# Shaping a minibinder against a HigA antidote

The target is an addiction module antidote of the HigA family from Methylobacterium brachiatum.

Target sequence: MSITYQLENPGHPGGFVRRNILEARNLTVMAAASLLGVTRQALSDFLNEKTALTAELALRIETVFGCSMETLMELQTRFEIANARKHQAEIQSELAAAPRVQEPVDRPEPIVKRAYAIG

Starting minibinder, 74 residues: GKNYFPLNYLLTKKMSEKDKVKVLEFIIKELKKAKDKGDKERINDLMIIFKEAVKGVSPKERDKFIKKAEKVLQ

Structure prediction before any mutation:
């Protein structure tokens, strides 16, 4: 799909489900949790964006409410990527200062052991 | 309320192409409202729904609606 609009700050799928499934249908968290076969607390934590979407919860939402699990998992992934990117400079600085893994340049032992029998 | 129609009909249910087109027209209308209000969260939600909805229509209809959405969001 080639659309020029880009999500500037992708939101957590919990907010998307809350707004576009629960609120759109006037469902309480308790009623939705009962339909999904999960505890009210587990669903509440997800809808309030305190916990990540799991594939199993995504499948339950698809089964009961019709929103594609693939769409929901893509939202989770985009959210995680965006969050990781917010800390990119910090991670890059940390890794630039970290000790390097010792390469076999000094040849402390033959690479054959590391040549990986798997191929 | 009663306007849960786009999400339910497009993501899981079998719909005729005519019904899918109606949902896309509704999404375009809602995009215009959200753009006018500066409601970025609503725009993002609508584009998520739009992306799934266009998968269900012919390439000709898909191209038409993509152009409409782009024009609204300019």
């Amino acid at each position: 799909m080639s659309i020029t609009y880009q999500l500037e700050n992708p939101g957590h799928p919990g907010g998307f489900v809350r707004r576009n499934i629960l609120e759109a249908r006037n469902l309480t968290v308790m009623a939705a949790a009962s339909l999904l076969g999960v505890t009210r607390q587990a669903l509440s934590d997800f809808l309030n964006e305190k916990t990540a979407l799991t594939a199993e919860l995504a499948l339950r939402i698809e089964t009961v409410f019709g929103c594609s699990m693939e769409t929901l998992m893509e939202l989770q992934t985009r959210f995680e990527i965006a969050n990781a990117r917010k800390h990119q400079a910090e991670i890059q600085s940390e890794l630039a200062a970290a000790p390097r893994v010792q390469e076999p340049v000094d040849r402390p032992e033959p690479i054959v052991k590391r040549a990986y029998a798997i191929g | 309320g009663k306007n849960y129609f786009p999400l339910n009909y497009l993501l899981t249910k079998k719909m005729s192409e005519k019904d899918k087109v109606k949902v896309l027209e509704f999404i375009i209308k809602e995009l215009k409202k959200a753009k006018d209000k500066g409601d970025k969260e609503r725009i993002n939600d609508l584009m998520i729904i739009f992306k799934e909805a266009v998968k269900g229509v012919s390439p000709k209809e898909r191209d038409k609606f993509i152009k409409k959405a782009e024009k609204v969001l300019q």

The site combines target helices with neighboring loops. On binder helix 2, I48 and I49 rest against target F16, E41 and D45 pair with target R19, and E52 reaches target T71. The binder's N-terminal loop lies by target I21 and C67, while helix 3 meets the target's N-terminal segment.

All structures and binding effects described here come from computational prediction, not from experiment. Each design edits the reference, meaning the best design so far, and is compared with it. Edits always name binder residues.

## The binder loop and the flanks of the site

The L11I variant of the binder is predicted to keep its affinity. In the binder's loop, leucine touches target C67, and isoleucine touches both G66 and C67, while binder Y4 leaves target R25. Either aliphatic shape seems acceptable, and the reference stays.

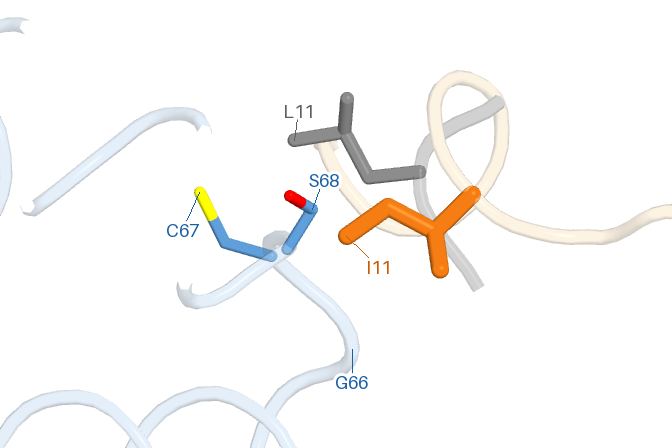
L11I beside target G66, C67 and S68, with the old side chain gray, the new one orange and target residues blue. Throughout, dashed lines are the polar contacts of just the one model drawn; the text follows the consensus of the predictions, so the two can differ.

Variant E41Y/K51Y behaves in the model as a poorer binder. On helix 2, Y41 gives up the salt bridge to target R19, while position 51 trades a glancing contact with target M1 for a hydrogen bond to the backbone of target Y5. Binder Y4 also loses target A24 and R25. The cost cannot be assigned to either edit, and both are dropped.

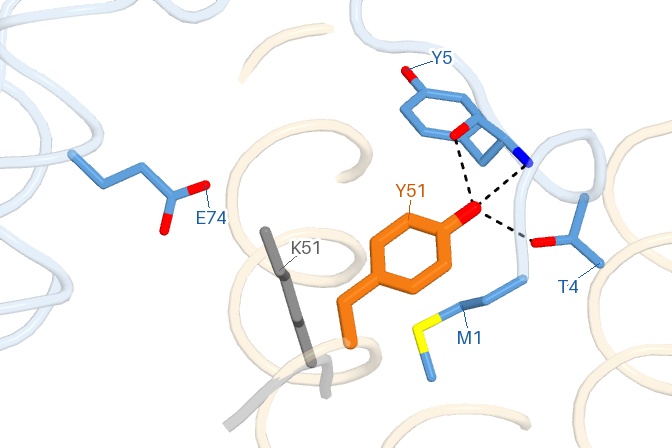
K51Y with target M1, T4, Y5 and E74.

With L73Y, the binder is expected to hold the target about as firmly. Leucine on helix 3 lies against target Y5, whereas tyrosine finds no lasting partner. Binder N44 and M47 also lose target Y5, and binder Y4 loses target R25, suggesting that these contacts contribute little. L73 stays.

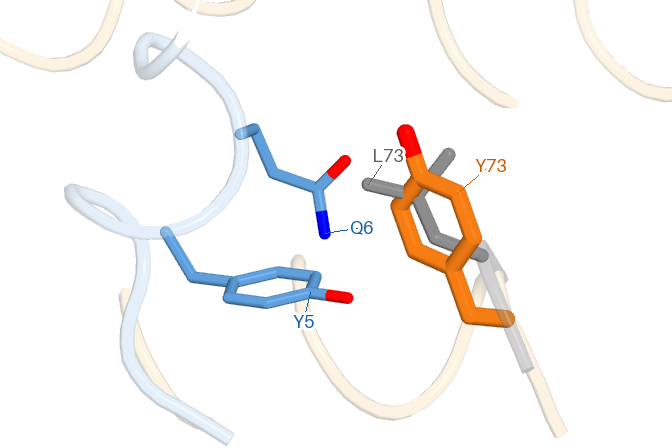
L73Y near target Y5 and Q6.

The binder with R62M is a predicted hit comparable to the reference. Neither side chain at this helix 3 position keeps contact with the target, which may explain the indifference. Binder L11 shifts from target C67 to F65, and binder Y4 again leaves target R25. The edit is not kept.

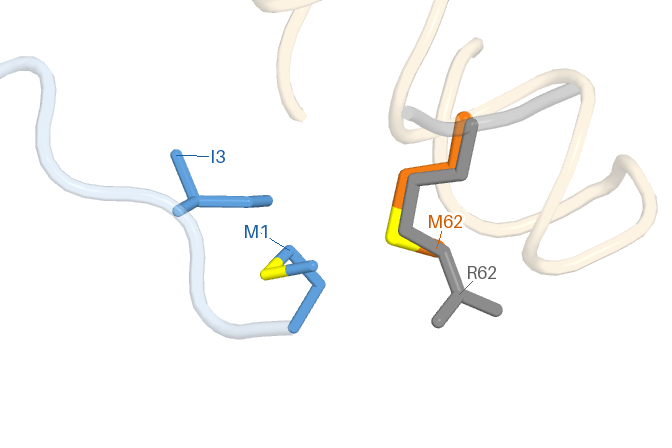
R62M with target M1 and I3.

## Around target R19 and the target's N-terminus

The N44L/D45Q variant's computed affinity is far lower than that of the reference. On helix 2, N44 originally hydrogen-bonds to target Y5 and touches target L7. Binder D45 sits against target F16, forms a salt bridge with R19 and hydrogen-bonds to N20. The variant cannot be placed reliably, so its contacts are unknown. Disruption of this polar network is a plausible cause, but the design does not separate the edits. Both are discarded.

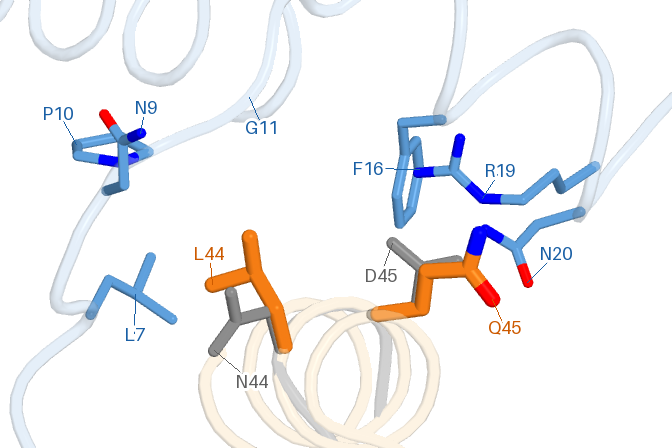
N44L/D45Q laid onto the earlier pose, near target L7, F16, R19 and N20.

The binder with I66Q should, by prediction, bind about as avidly as the reference. This helix 3 position moves from target M1 to I3, and binder Y4 loses target R25. Tolerance of a polar amide suggests that position 66 is no hydrophobic anchor. I66 stays.

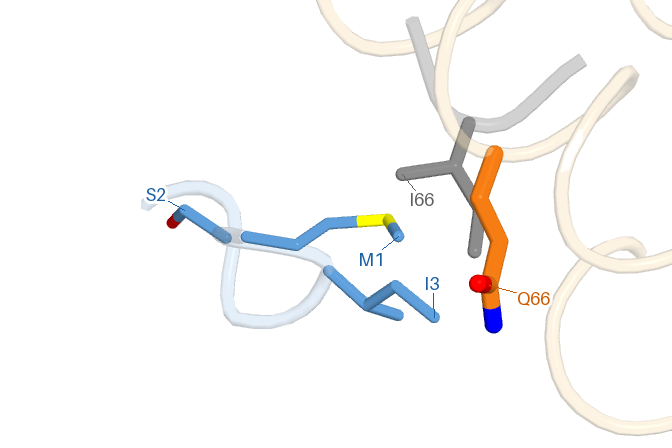
I66Q beside target M1, S2 and I3.

The I66L variant keeps its modelled affinity. Leucine likewise exchanges target M1 for I3, with the same loss at binder Y4. Changing the branching seems to matter as little as changing the polarity, and the reference stands.

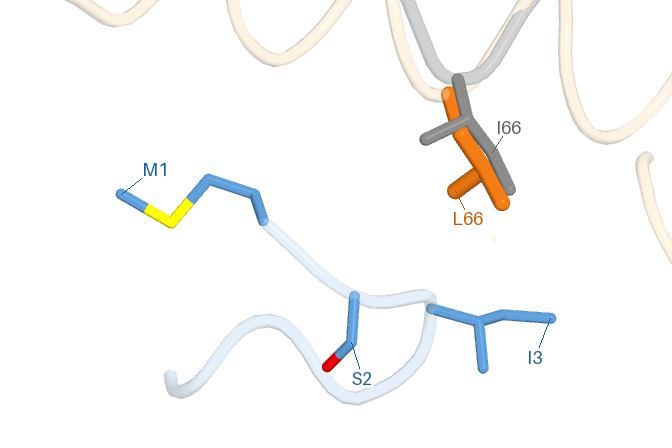
I66L beside target M1, S2 and I3.

Variant D45F/E70H is predicted to be a severely compromised binder. Phenylalanine puts a bulky ring where the carboxylate meets target R19 and N20. Histidine replaces a helix 3 glutamate that only grazes target S2, I3 and T4. No trustworthy bound arrangement emerges, and the pair is dropped with neither edit's share established.

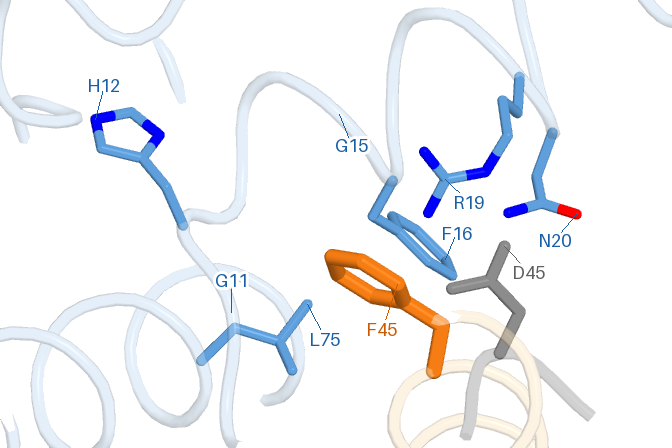
D45F among target residues including F16, R19, N20 and L75.

With D45N, the binder is computed to hold the target far less firmly. The model again finds no dependable placement. Asparagine is close to aspartate in size and can still hydrogen-bond, but it is neutral. This isolated edit points to the negative charge facing target R19, an inference that fits the glutamine and phenylalanine designs too. D45 stays.

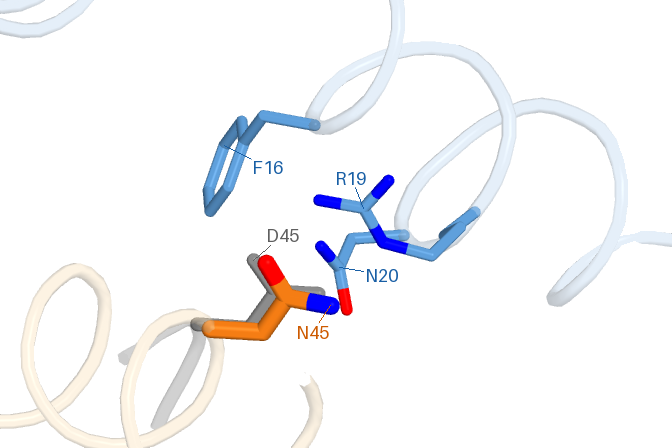
D45N laid onto the earlier pose, with target F16, R19 and N20.

The binder with F50R is modelled as a hit on a par with the reference. The helix 2 phenylalanine touches target I3, while arginine has no stable partner, and binder E52 stops packing against target T71. The ring's contact appears dispensable, but the edit is not adopted.

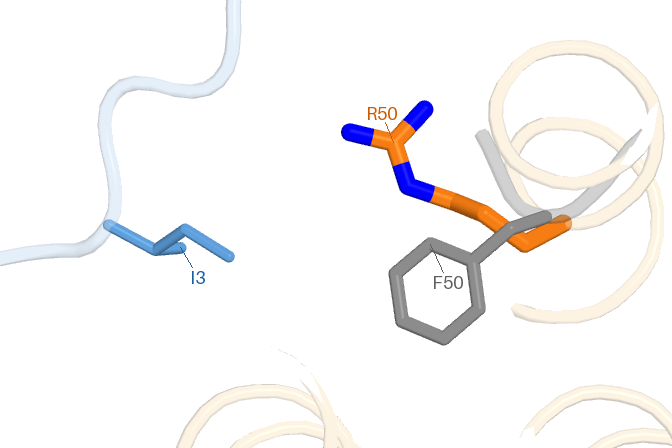
F50R near target I3.

The L73F variant's predicted affinity is about the same as that of the reference. Phenylalanine rests on target Y5 just as leucine does. Neither aromatic residue tried here offers an evident advantage, so leucine remains.

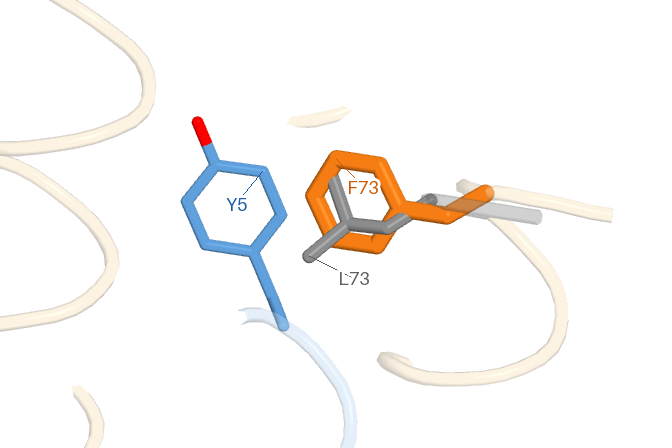
L73F next to target Y5.

## The target helix from F16 to I21

The binder with G1S/L7F is expected to bind more avidly than the reference. Position 1 has no persistent target contact before or after. In the binder's loop, L7 touches target N20 and I21, and F7 extends that reach to target F16 and C67. Packing is lost between binder Y4 and target R25, and between binder E52 and target T71. The larger ring plausibly fills a hydrophobic patch more fully, although neither edit is tested alone. Both enter the new reference.

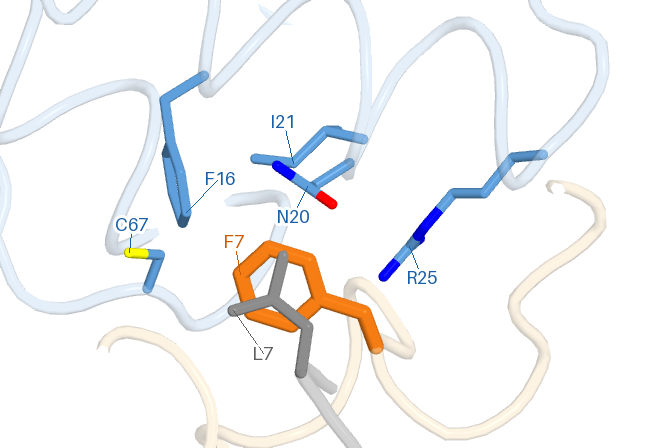
L7F with target F16, N20, I21, R25 and C67.

The E41Q variant retains its computed affinity. Glutamine still lies against target R19 but forms no salt bridge. The two binder acids at this arginine thus appear unequal: the charge at 45 is needed, while that at 41 is optional. The edit is not carried forward.

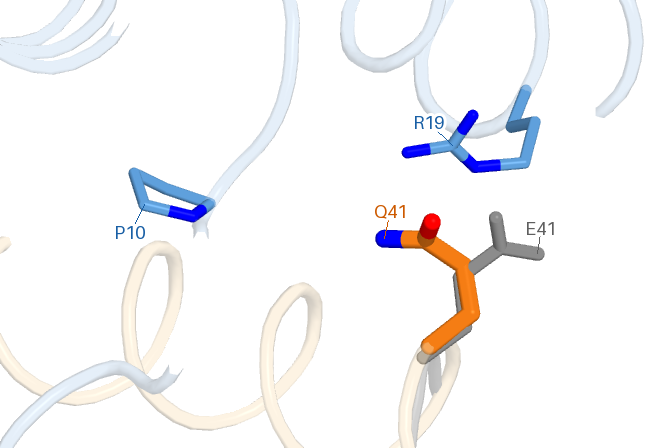
E41Q near target P10 and R19.

## Helix 2 and the surface around target S68 and T71

Variant E52V behaves as a weaker binder in the prediction. In the current reference, E52 hydrogen-bonds to target S68 and T71. Valine touches T71, but its side chain cannot accept hydrogen bonds, a likely source of the loss. Binder K51 also comes near the like charge of target R78, while binder K40 and I43 lose target E8 and Y5, respectively. The edit is dropped.

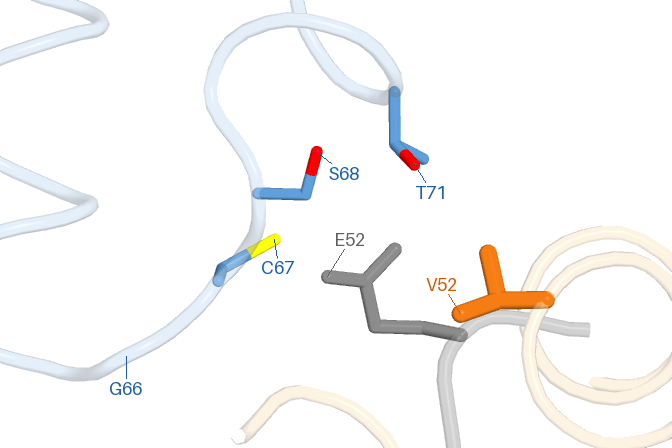
E52V with target G66, C67, S68 and T71.

With M47Q, the modelled binder holds the target about as firmly. Methionine covers target I3 and Y5, and glutamine keeps neither contact. Binder E52 gains packing on target T71. Binder K40 and I43 lose the same partners as with E52V, so those losses alone seem to cost little. The reference is unchanged.

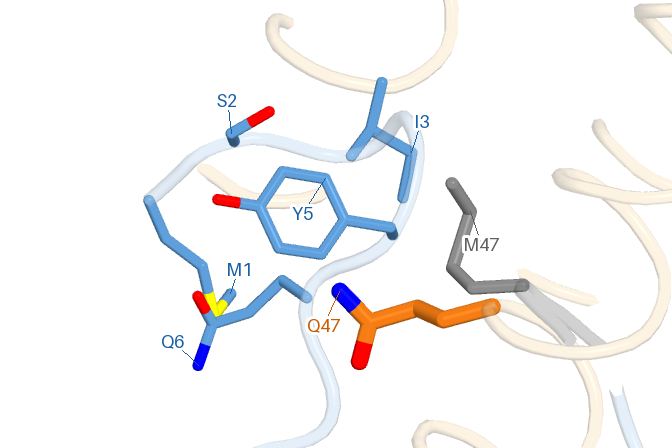
M47Q along target M1, S2, I3, Y5 and Q6.

The binder with E52D is a stronger predicted hit than the reference. Aspartate keeps the hydrogen bonds to target S68 and T71 and adds one to the S68 backbone. Being one methylene shorter, it probably seats the carboxylate better, with less flexibility to give up. Although binder L11 loses target G66 and binder K40 loses target E8, this design becomes the reference.

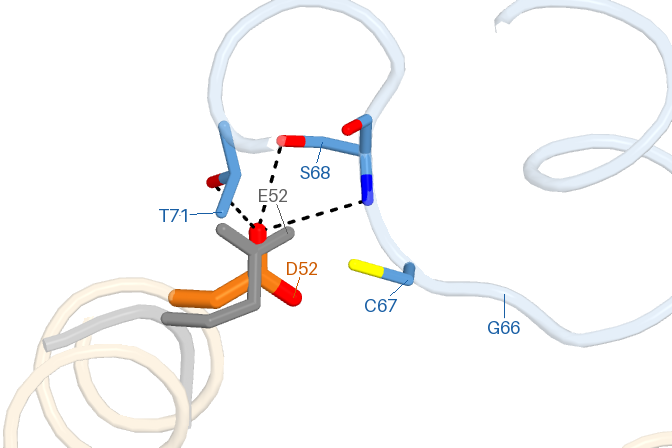
E52D with target G66, C67, S68 and T71.

The K51G variant's computed affinity is lower than that of the reference. Binder K51 now forms a salt bridge with target E74, and glycine leaves no side chain to make contact. Glycine also tends to destabilize helices, so either effect could contribute. K51 stays.

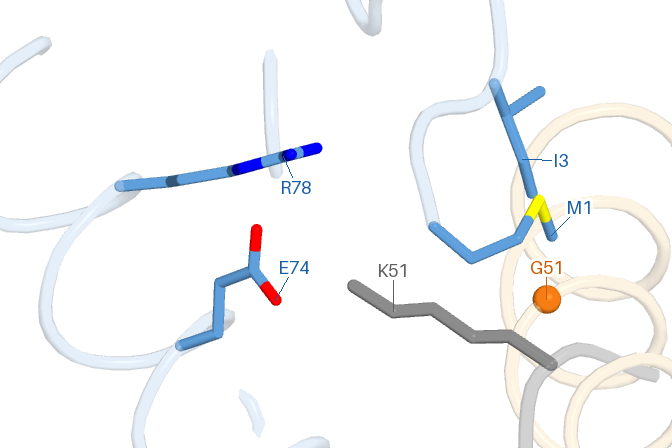
K51G near target M1, I3, E74 and R78.

The binder with D52H is expected to bind far less avidly than the reference. Histidine touches target T71 and E74 and hydrogen-bonds to E74, but aspartate's bonds to target S68 and T71 disappear. The binder shifts position, and its I49 leaves target N20. As with valine, packing seems a poor substitute for a well-placed carboxylate. D52 stays.

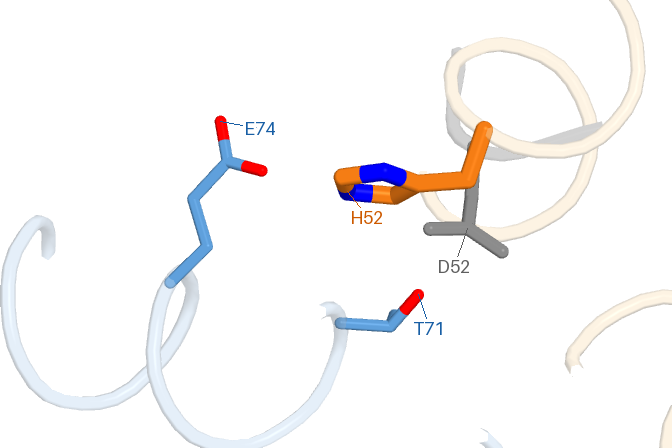
D52H with target T71 and E74, the old binder laid onto the new pose.

The K55R variant gains predicted affinity. Lysine, about a helical turn beyond binder D52, has no regular target partner, whereas arginine hydrogen-bonds to target S68 and T71. Its broad guanidinium group offers several donors and probably extends the polar network there. Binder D52 also gains packing on target T71, and binder F5 on target R25. The edit is kept.

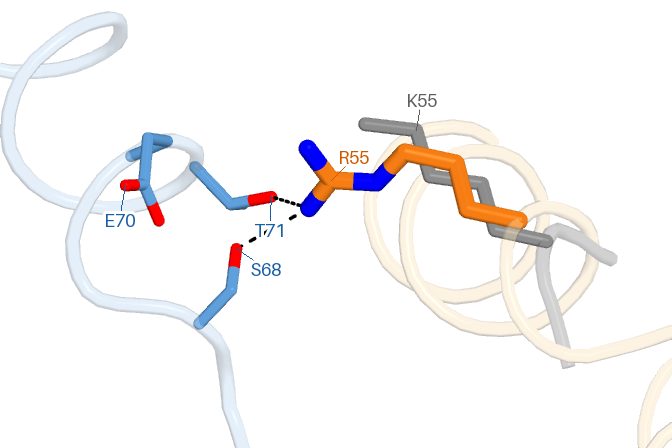
K55R with target S68, E70 and T71.

## The whole interface

The best design overall is G1S/L7F/E52D/K55R. It is predicted to bind far better than the starting design, and its interface is modelled with confidence.

Final sequence: SKNYFPFNYLLTKKMSEKDKVKVLEFIIKELKKAKDKGDKERINDLMIIFKDAVRGVSPKERDKFIKKAEKVLQ

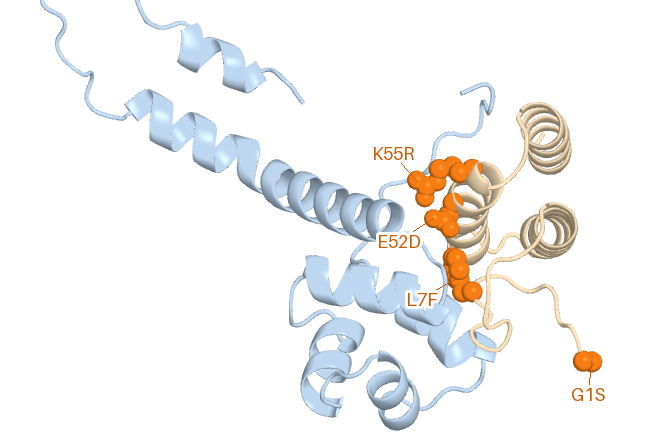
The final complex, with the target pale blue, the binder pale orange and side chains that differ from the start as orange spheres.

The predictions favor two polar anchors on binder helix 2. One is aspartate at 45, facing target R19 and N20. The other is a short carboxylate at 52 with arginine at 55, both engaging target S68 and T71. Between them, lysine at 51 pairs with target E74, and binder I48 and I49, never edited here, cover target F16.

In the binder's loop, the favored design has an aromatic ring at 7, introduced together with S1, against target F16, I21 and F65 through C67. In the final model, binder Y9 also lies on target L27, L35, V64 and F65, and the loop backbone hydrogen-bonds to target R25. Binder positions 47, 50, 66 and 73, facing the target's N-terminal segment, tolerate the edits tried but gain nothing from them.

The predictions argue against removing the charge at 45, even with a close mimic, against valine or histidine at 52, and against glycine at 51 or paired tyrosines at 41 and 51.